Design review of a nanobody against a Methanomicrobiales DUF2769 domain-containing protein

The nanobody covered a mostly helical surface on its target, a DUF2769 domain-containing protein from Methanomicrobiales. Helices from near both ends of the target chain, together with neighbouring loops, presented a mix of hydrophobic and charged side chains. Every structure and binding effect described here was predicted by computation, not measured.

Target sequence: MDVFEETIQSLSGKSSVDKAAAIAEMHEKCPCPGCPTYNRCASEAKEKLFCINGRSFMCISDQKTCACPTCGLGQSVGLKNTSFCTRGSEMGQRYEHTIWGTSLLK

Starting nanobody sequence: QVQLQESGGGLVQPGGSLRLSCAASGFTSFFTVDSWVRQAPGEGREWVSYILWEGGNTYYADSVKGRFTIARDNVKNTLYLLMDSLKSDDTAVYYCARFIFPEKEISWGQGTQVTVSS

Predicted complex (target, then binder):
Amino acid sequence: MDVFEETIQSLSGKSSVDKAAAIAEMHEKCPCPGCPTYNRCASEAKEKLFCINGRSFMCISDQKTCACPTCGLGQSVGLKNTSFCTRGSEMGQRYEHTIWGTSLLK
Amino acid sequence: QVQLQESGGGLVQPGGSLRLSCAASGFTSFFTVDSWVRQAPGEGREWVSYILWEGGNTYYADSVKGRFTIARDNVKNTLYLLMDSLKSDDTAVYYCARFIFPEKEISWGQGTQVTVSS
């Protein structure tokens, strides 16, 4: 089991309240607003933590330089993928590769 | 163990609509990926749509985008596929599936037949 799998296993063991609190703390600490790909639409919608929450609903469609490889929060939770705001969450990307052997979302 | 039961398939004319349901029972993880997958006669399995439990984001294959809608009722632990503007190419057995993370286990339903024919 890698670090991300351990992180998810720990979260799955928490109560619904404790899970929400843990995710809210990560959301607060998320540095996505400083990423070149991030924009005002996402800021006003308060979209961030795409690595957990999934890709941007409507605000981010074009990726610029991706800062995910250098994200300290991402490194601490053991992210292996990138481009979450346009391609989807870490879990979504792992699902695609594990079950389908390829990316389903472009 | 997660058990999945599809329903709502049937025979429909081109241009018609169907609503598929998938009732889930057993263990429910906070971190699942629920999906619809279809298989036409003589073909391999084709991914149709998936929805993430976290965030509720939905994703669709290009072949069904704009015509199909995936939805989930977390209270009833039920997954839906609303299919509109059906075409003969949509004829297939439709399966629901639940991928559980971090176990990386997938559970499949038995499938429900959708036939689009005049």

Residues are numbered sequentially along each chain, not by an antibody scheme. At the start, CDR1 reached from target Ile8 and Lys19 to Met91 and Tyr95, while CDR2 met target Asn53, Arg55 and Glu96. CDR3 spanned the target helices bearing Phe4 and Arg94, and the framework rested on target Trp100. Each design made one mutation in the parent sequence, meaning the best sequence up to that point.

1. Mutating tyrosine 50 to aspartate in CDR2 was predicted to weaken binding greatly. Tyr50 had lain against target Tyr95, Glu96 and Leu104, with a hydrogen bond to Glu96. With aspartate, the nanobody could not be placed reliably. A short carboxylate would presumably leave the hydrophobic surface uncovered and repel the target's glutamate.

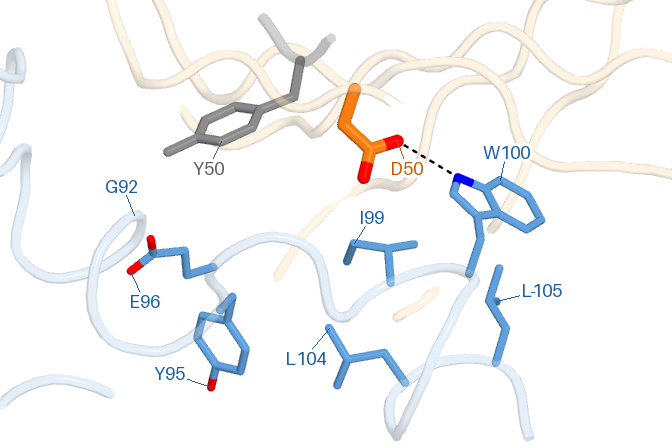
Tyrosine 50 (gray) to aspartate (orange), with target residues in blue, including Tyr95, Glu96 and Leu104. Only one of the repeated predictions is pictured each time, with dashes for its possible hydrogen bonds; a bond that most other predictions lack is treated as absent in the text.

2. With phenylalanine 99 to histidine in CDR3, the design ranked lower. Phe99 had touched target Tyr95, Thr98 and Ile99, whereas histidine reached only Tyr95. The salt bridge from binder Lys104 to target Glu5 also disappeared. A smaller, more polar ring probably covered this helix less effectively.

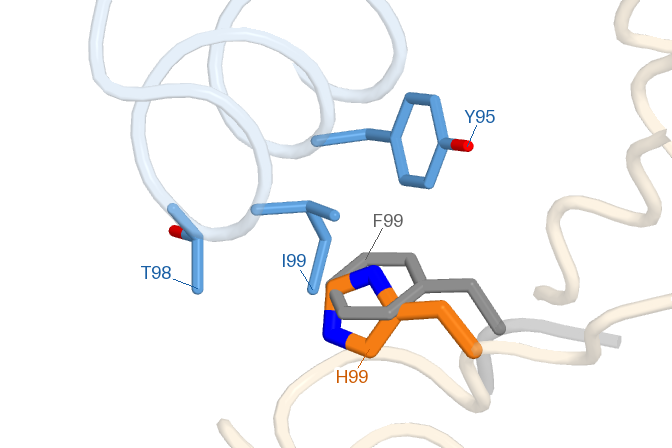
Phenylalanine 99 to histidine, with target Tyr95, Thr98 and Ile99.

3. The design carrying phenylalanine 99 to tryptophan was predicted to bind better. Tryptophan kept the contacts with target Tyr95, Thr98 and Ile99 and extended to Arg94. Its broader ring likely buried more of the helix, and an indole is a good partner for an arginine side chain. Trp99 entered the parent sequence.

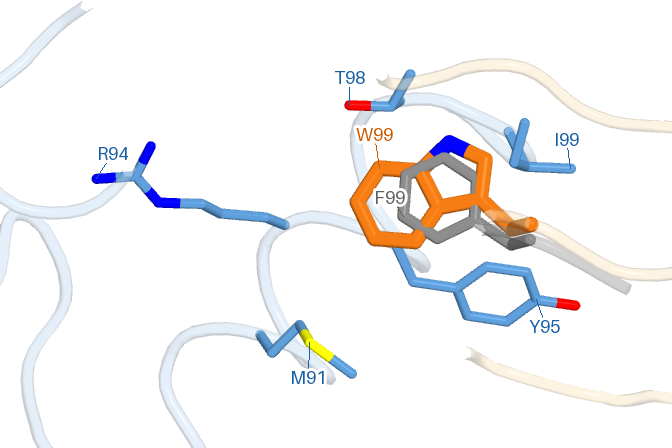
Phenylalanine 99 to tryptophan, with target Arg94, Tyr95, Thr98 and Ile99.

4. Phenylalanine 101 to valine, in CDR3, was inferior by the score. The ring had bridged target Phe4, Glu5 and Ile8 on one helix and Met91 and Arg94 on another. Valine retained only Met91, apparently being too short to span them. Binder Lys104 lost its salt bridge, and added packing by binder Val33 and Tyr50 did not compensate.

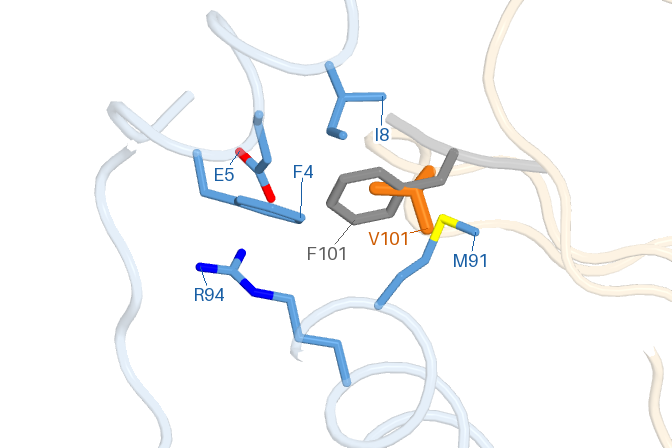
Phenylalanine 101 to valine, with target Phe4, Glu5, Ile8, Met91 and Arg94.

5. Changing phenylalanine 30 to aspartate in CDR1 left the ranking essentially unchanged. Packing against target Lys19 gave way to a salt bridge with the same residue. The attraction may only have repaid the lost packing and the cost of stripping water from the charges. The mutation was not kept.

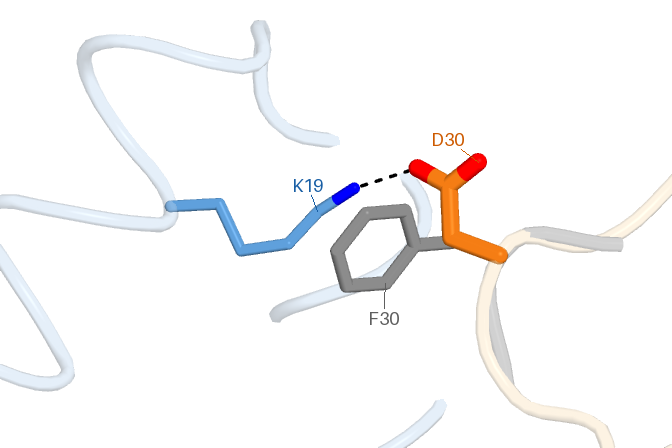
Phenylalanine 30 to aspartate, with target Lys19.

6. Serine 35 to tyrosine, in CDR1, ranked far worse. The serine had formed a hydrogen bond to target Tyr95, and no dependable model of the complex emerged once it was replaced. Tyrosine also offers a hydroxyl, but at the end of a large ring for which there was probably no room.

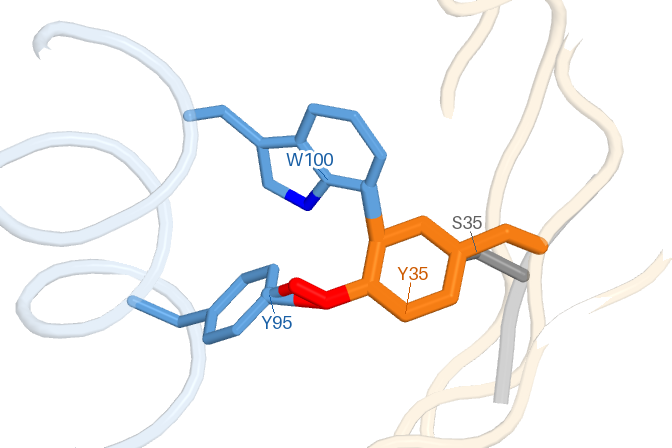
Serine 35 to tyrosine, with target Tyr95 and Trp100.

7. Mutating tyrosine 59 to asparagine in CDR2 was predicted to strengthen binding. Tyr59 had leaned on target Arg55 and Leu105 and hydrogen-bonded to the Arg55 backbone. Asn59 still touched Leu105 and hydrogen-bonded to Arg55. Nearby, binder Asn57 gained contact with target Gly54 and moved its hydrogen bond from the backbone of target Asn53 to that of Arg55. The smaller residue may have let CDR2 settle against this loop, and Asn59 was carried forward.

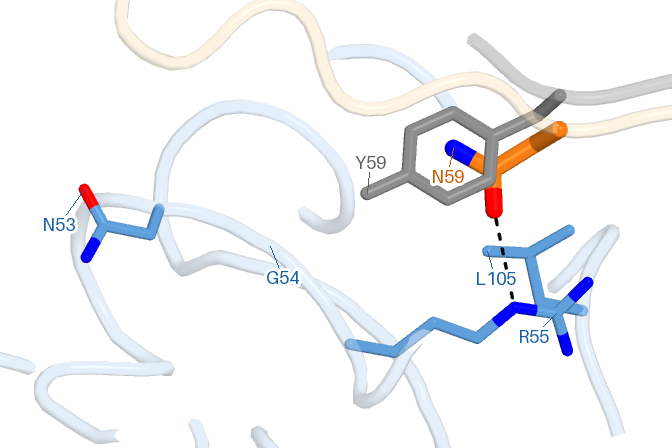
Tyrosine 59 to asparagine, with target Asn53, Gly54, Arg55 and Leu105.

8. With phenylalanine 30 to serine in CDR1, the design ranked higher. A hydrogen bond to target Lys19 replaced the ring's packing, and binder Asn57 gained contact with target Asn53. A small neutral hydroxyl plausibly engaged the lysine at a lower desolvation cost than aspartate had. Ser30 joined Asn59 and Trp99 in the parent sequence.

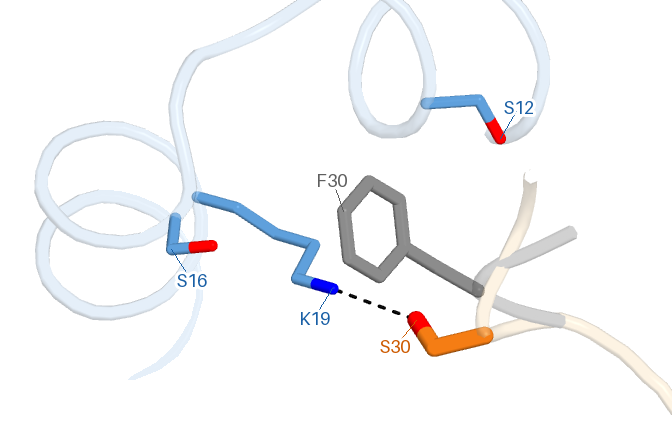
Phenylalanine 30 to serine, with target Ser12, Ser16 and Lys19.

9. The design with valine 33 to alanine in CDR1 was predicted to bind much worse. Valine had contacted target Met91 and Tyr95, while alanine kept only Tyr95. Binder Leu52 picked up Met91, but other shifts cost the hydrogen bond from binder Ser30 to target Lys19. Trimming the valine probably left a hydrophobic gap that its neighbours could not properly fill.

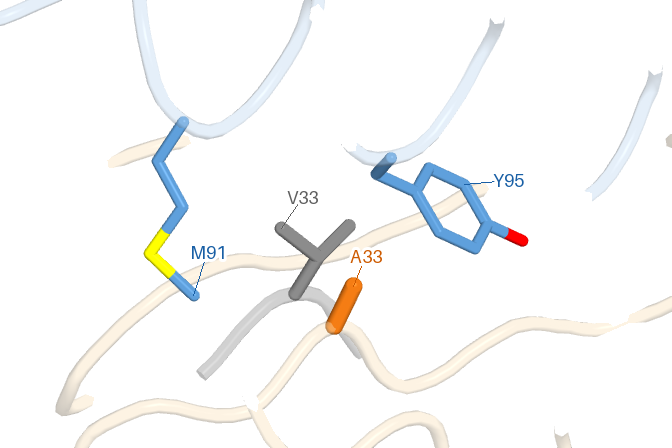
Valine 33 to alanine, with target Met91 and Tyr95.

10. Serine 29 to aspartate, in CDR1, ranked lower than the parent sequence. Serine had only grazed target Ser12, and aspartate made similarly faint contact with target Ser12 and Lys19, forming no salt bridge. These marginal contacts did not explain the decline.

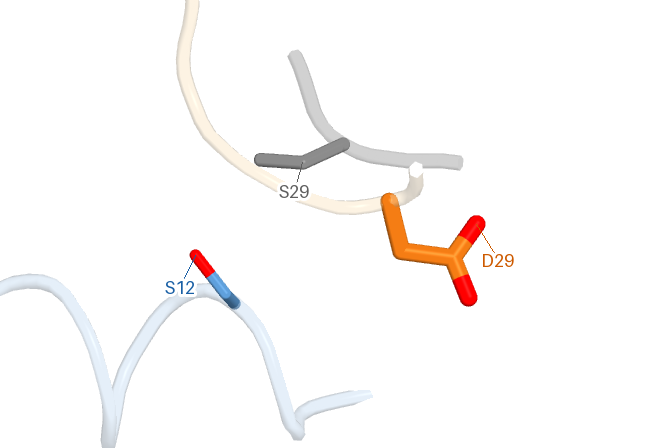
Serine 29 to aspartate, with target Ser12.

11. Changing phenylalanine 31 to tryptophan in CDR1 left predicted binding about the same. Both rings sat against target Ile8, Leu11, Ser12 and Met91. Tryptophan traded target Lys19 for Ile23 and Ile52, while binder Glu54 lost its own contact with Ile23. The gains and losses seemed to cancel, and the parent sequence kept Phe31.

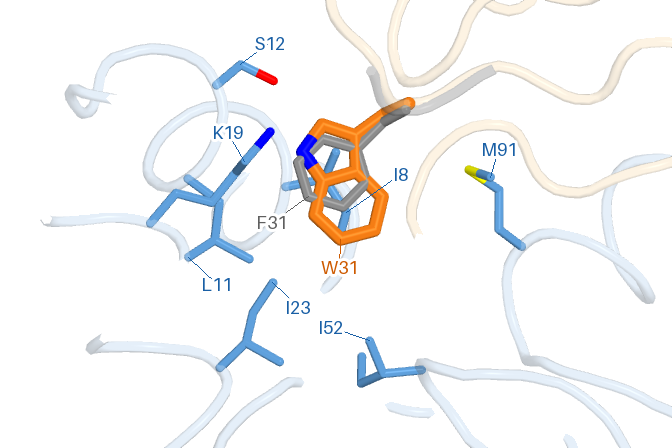
Phenylalanine 31 to tryptophan, with target Ile8, Leu11, Ile23, Ile52 and Met91.

12. Phenylalanine 31 to arginine was far inferior by the score. Arginine held on to target Ile8 and Ser12 but gave up Leu11, Lys19 and Met91, and a new contact between binder Trp53 and target Ile8 did not rescue it. A flexible, positively charged side chain was likely a poor match for a hydrophobic patch bordered by a lysine.

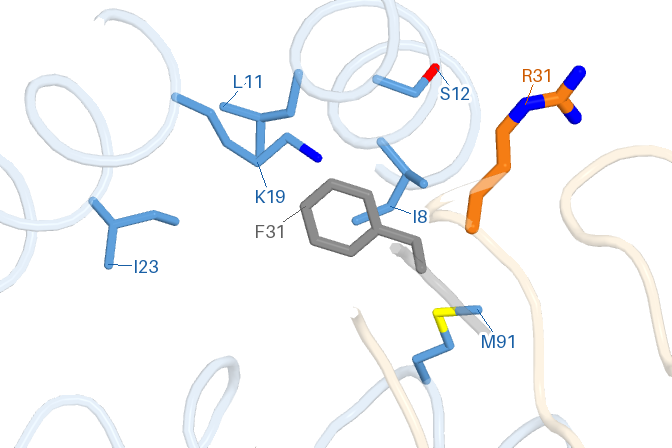
Phenylalanine 31 to arginine, with target Ile8, Leu11, Ser12, Lys19 and Met91.

13. Phenylalanine 101 to valine, repeated in the parent sequence that now held Ser30 and Asn59, ranked far lower. Valine again touched only target Met91. This time binder Asn57 and Asn59 also lost their hydrogen bonds to target Arg55, suggesting that removal of the CDR3 ring disturbed the fit as far away as CDR2.

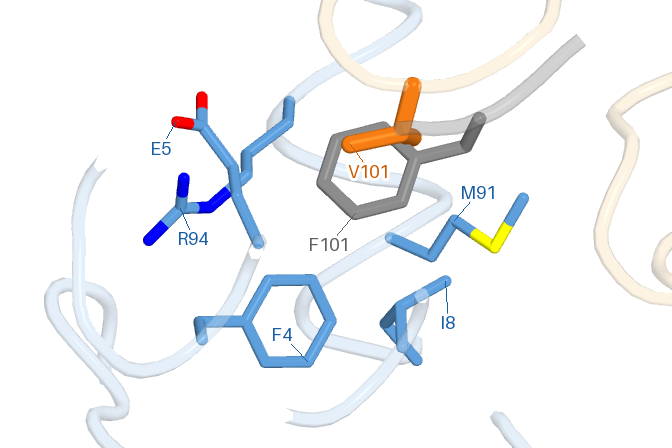
Phenylalanine 101 to valine, with target Phe4, Glu5, Ile8, Met91 and Arg94.

14. Mutating threonine 32 to isoleucine in CDR1 was predicted to weaken binding sharply. Threonine had merely brushed target Met91, and isoleucine made no lasting contact. Binder Asn57 also parted from target Asn53, and binder Pro102 from target Met1. The direct contacts hardly accounted for so large a loss, though the threonine may have helped to shape CDR1.

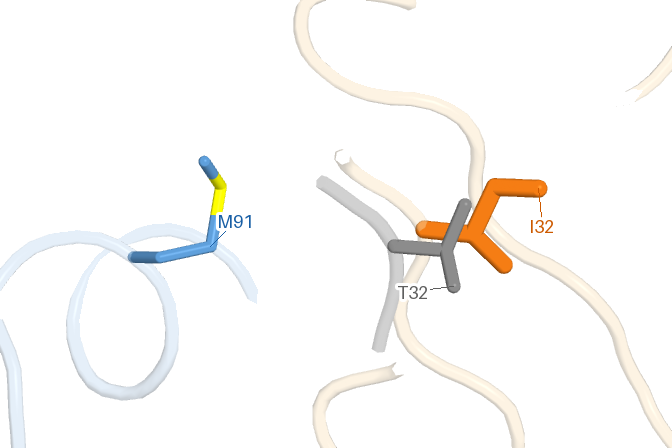
Threonine 32 to isoleucine, with target Met91.

15. With proline 102 to glutamate in CDR3, the design ranked worse. Proline had rested on target Met1, Glu5 and Gln9. Glutamate instead lay against target Ile8 and Gln9 and hydrogen-bonded to Ser12. That bond was perhaps outweighed by a more flexible loop, or by placing a negative charge near target Glu5.

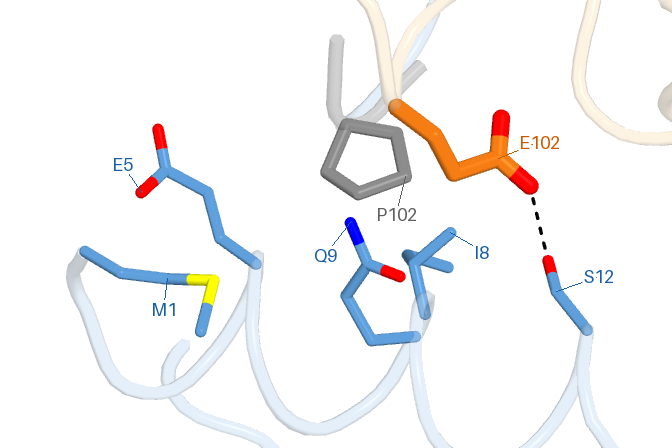
Proline 102 to glutamate, with target Met1, Glu5, Ile8, Gln9 and Ser12.

16. Returning tryptophan 99 to phenylalanine in CDR3 gave a design predicted to bind worse. The contacts with target Tyr95, Thr98 and Ile99 survived, but the one with Arg94 did not. This mirrored design 3 and supported the idea that the indole's extra reach was what made it useful.

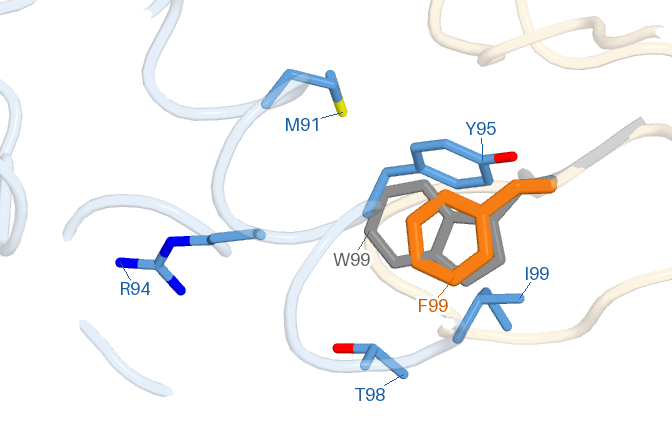
Tryptophan 99 to phenylalanine, with target Arg94, Tyr95, Thr98 and Ile99.

17. Serine 29 to leucine, in CDR1, was inferior by the score. The serine's glancing contact with target Ser12 vanished, and leucine found no stable partner. Binder Ser30 and Glu54 lost their hydrogen bond and salt bridge to target Lys19, although binder Trp53 gained packing on target Ile23 and Met91. Together with the aspartate result, this suggested that larger residues here unsettled the loop.

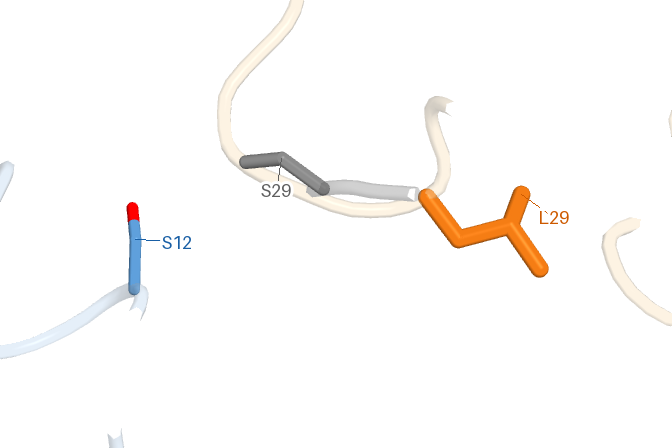
Serine 29 to leucine, with target Ser12.

18. The design carrying tyrosine 50 to serine in CDR2 ranked much lower. Serine made no sustained contact with the target, forfeiting the packing on Tyr95, Glu96 and Leu104 and the hydrogen bond to Glu96. Binder Glu54 also lost its salt bridge to target Lys19. Because a neutral replacement fared badly too, charge alone probably did not explain design 1, and the missing phenol ring was the likelier common cause.

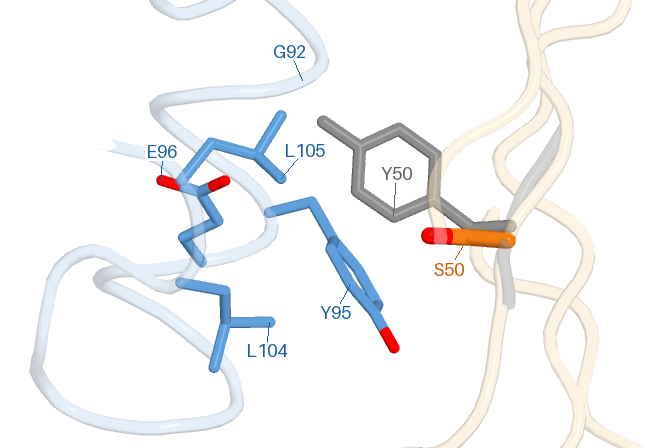
Tyrosine 50 to serine, with target Tyr95, Glu96 and Leu104.

19. Changing phenylalanine 31 to isoleucine in CDR1 was predicted to weaken binding severely. Isoleucine touched target Ile8, Ser12 and Met91 but missed Leu11 and Lys19, and binder Ser30 lost its hydrogen bond to that lysine. Hydrophobicity alone appeared insufficient, since only the aromatic residues tried here reached Leu11.

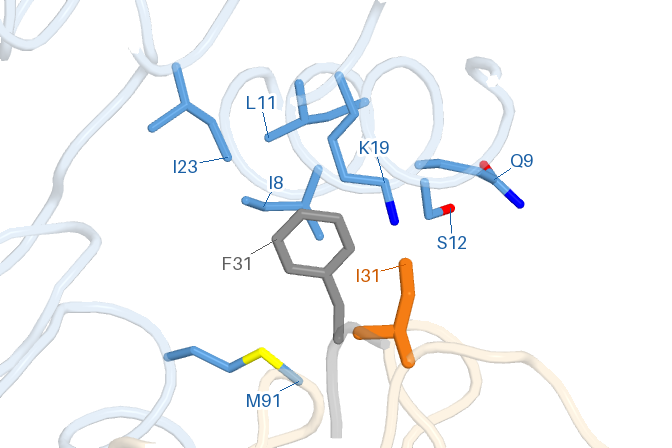
Phenylalanine 31 to isoleucine, with target Ile8, Leu11, Ser12, Lys19 and Met91.

The best sequence overall was that of design 8, which combined phenylalanine 30 to serine, tyrosine 59 to asparagine and phenylalanine 99 to tryptophan. It ranked far higher than the starting nanobody, and its interface was predicted with confidence.

Final nanobody sequence: QVQLQESGGGLVQPGGSLRLSCAASGFTSSFTVDSWVRQAPGEGREWVSYILWEGGNTNYADSVKGRFTIARDNVKNTLYLLMDSLKSDDTAVYYCARWIFPEKEISWGQGTQVTVSS

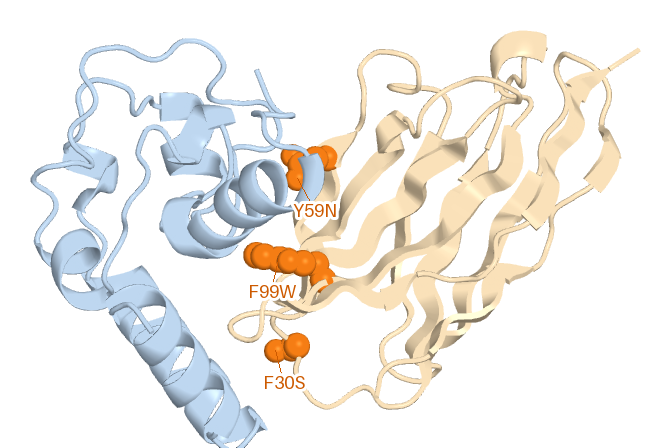
The whole final complex, with the target in pale blue, the binder in pale orange and the side chains that differ from the start as orange spheres.

Against this target, the predictions favored a binder that laid aromatic rings across the helices. Position 31 called for phenylalanine or tryptophan against target Ile8, Leu11 and Met91, and position 50 for tyrosine against target Tyr95, Glu96 and Leu104. At position 99, tryptophan outranked phenylalanine, which outranked histidine, in step with their coverage of the helix around target Tyr95. Binder Phe101 linked that helix to the one bearing target Phe4. Beside these rings, the preferred binder residues were hydrophobic Val33, small Ser35 and rigid Pro102.

Near target Lys19 and Arg55, the predictions favored compact, neutral hydrogen-bonding side chains, namely binder Ser30 and Asn59. The modelled interface also included binder Val37 and Trp47 on target Trp100, and salt bridges from binder Glu54 and Lys104 to target Lys19 and Glu5, though none of these positions was mutated.

The predictions argued against replacing the rings at binder positions 31, 50 and 101 with smaller or charged side chains, shrinking Val33, or adding bulk at Ser35. They also favored leaving binder Ser29 and Thr32 alone, despite how little these touched the target. A new salt bridge or hydrogen bond did not by itself ensure better predicted binding.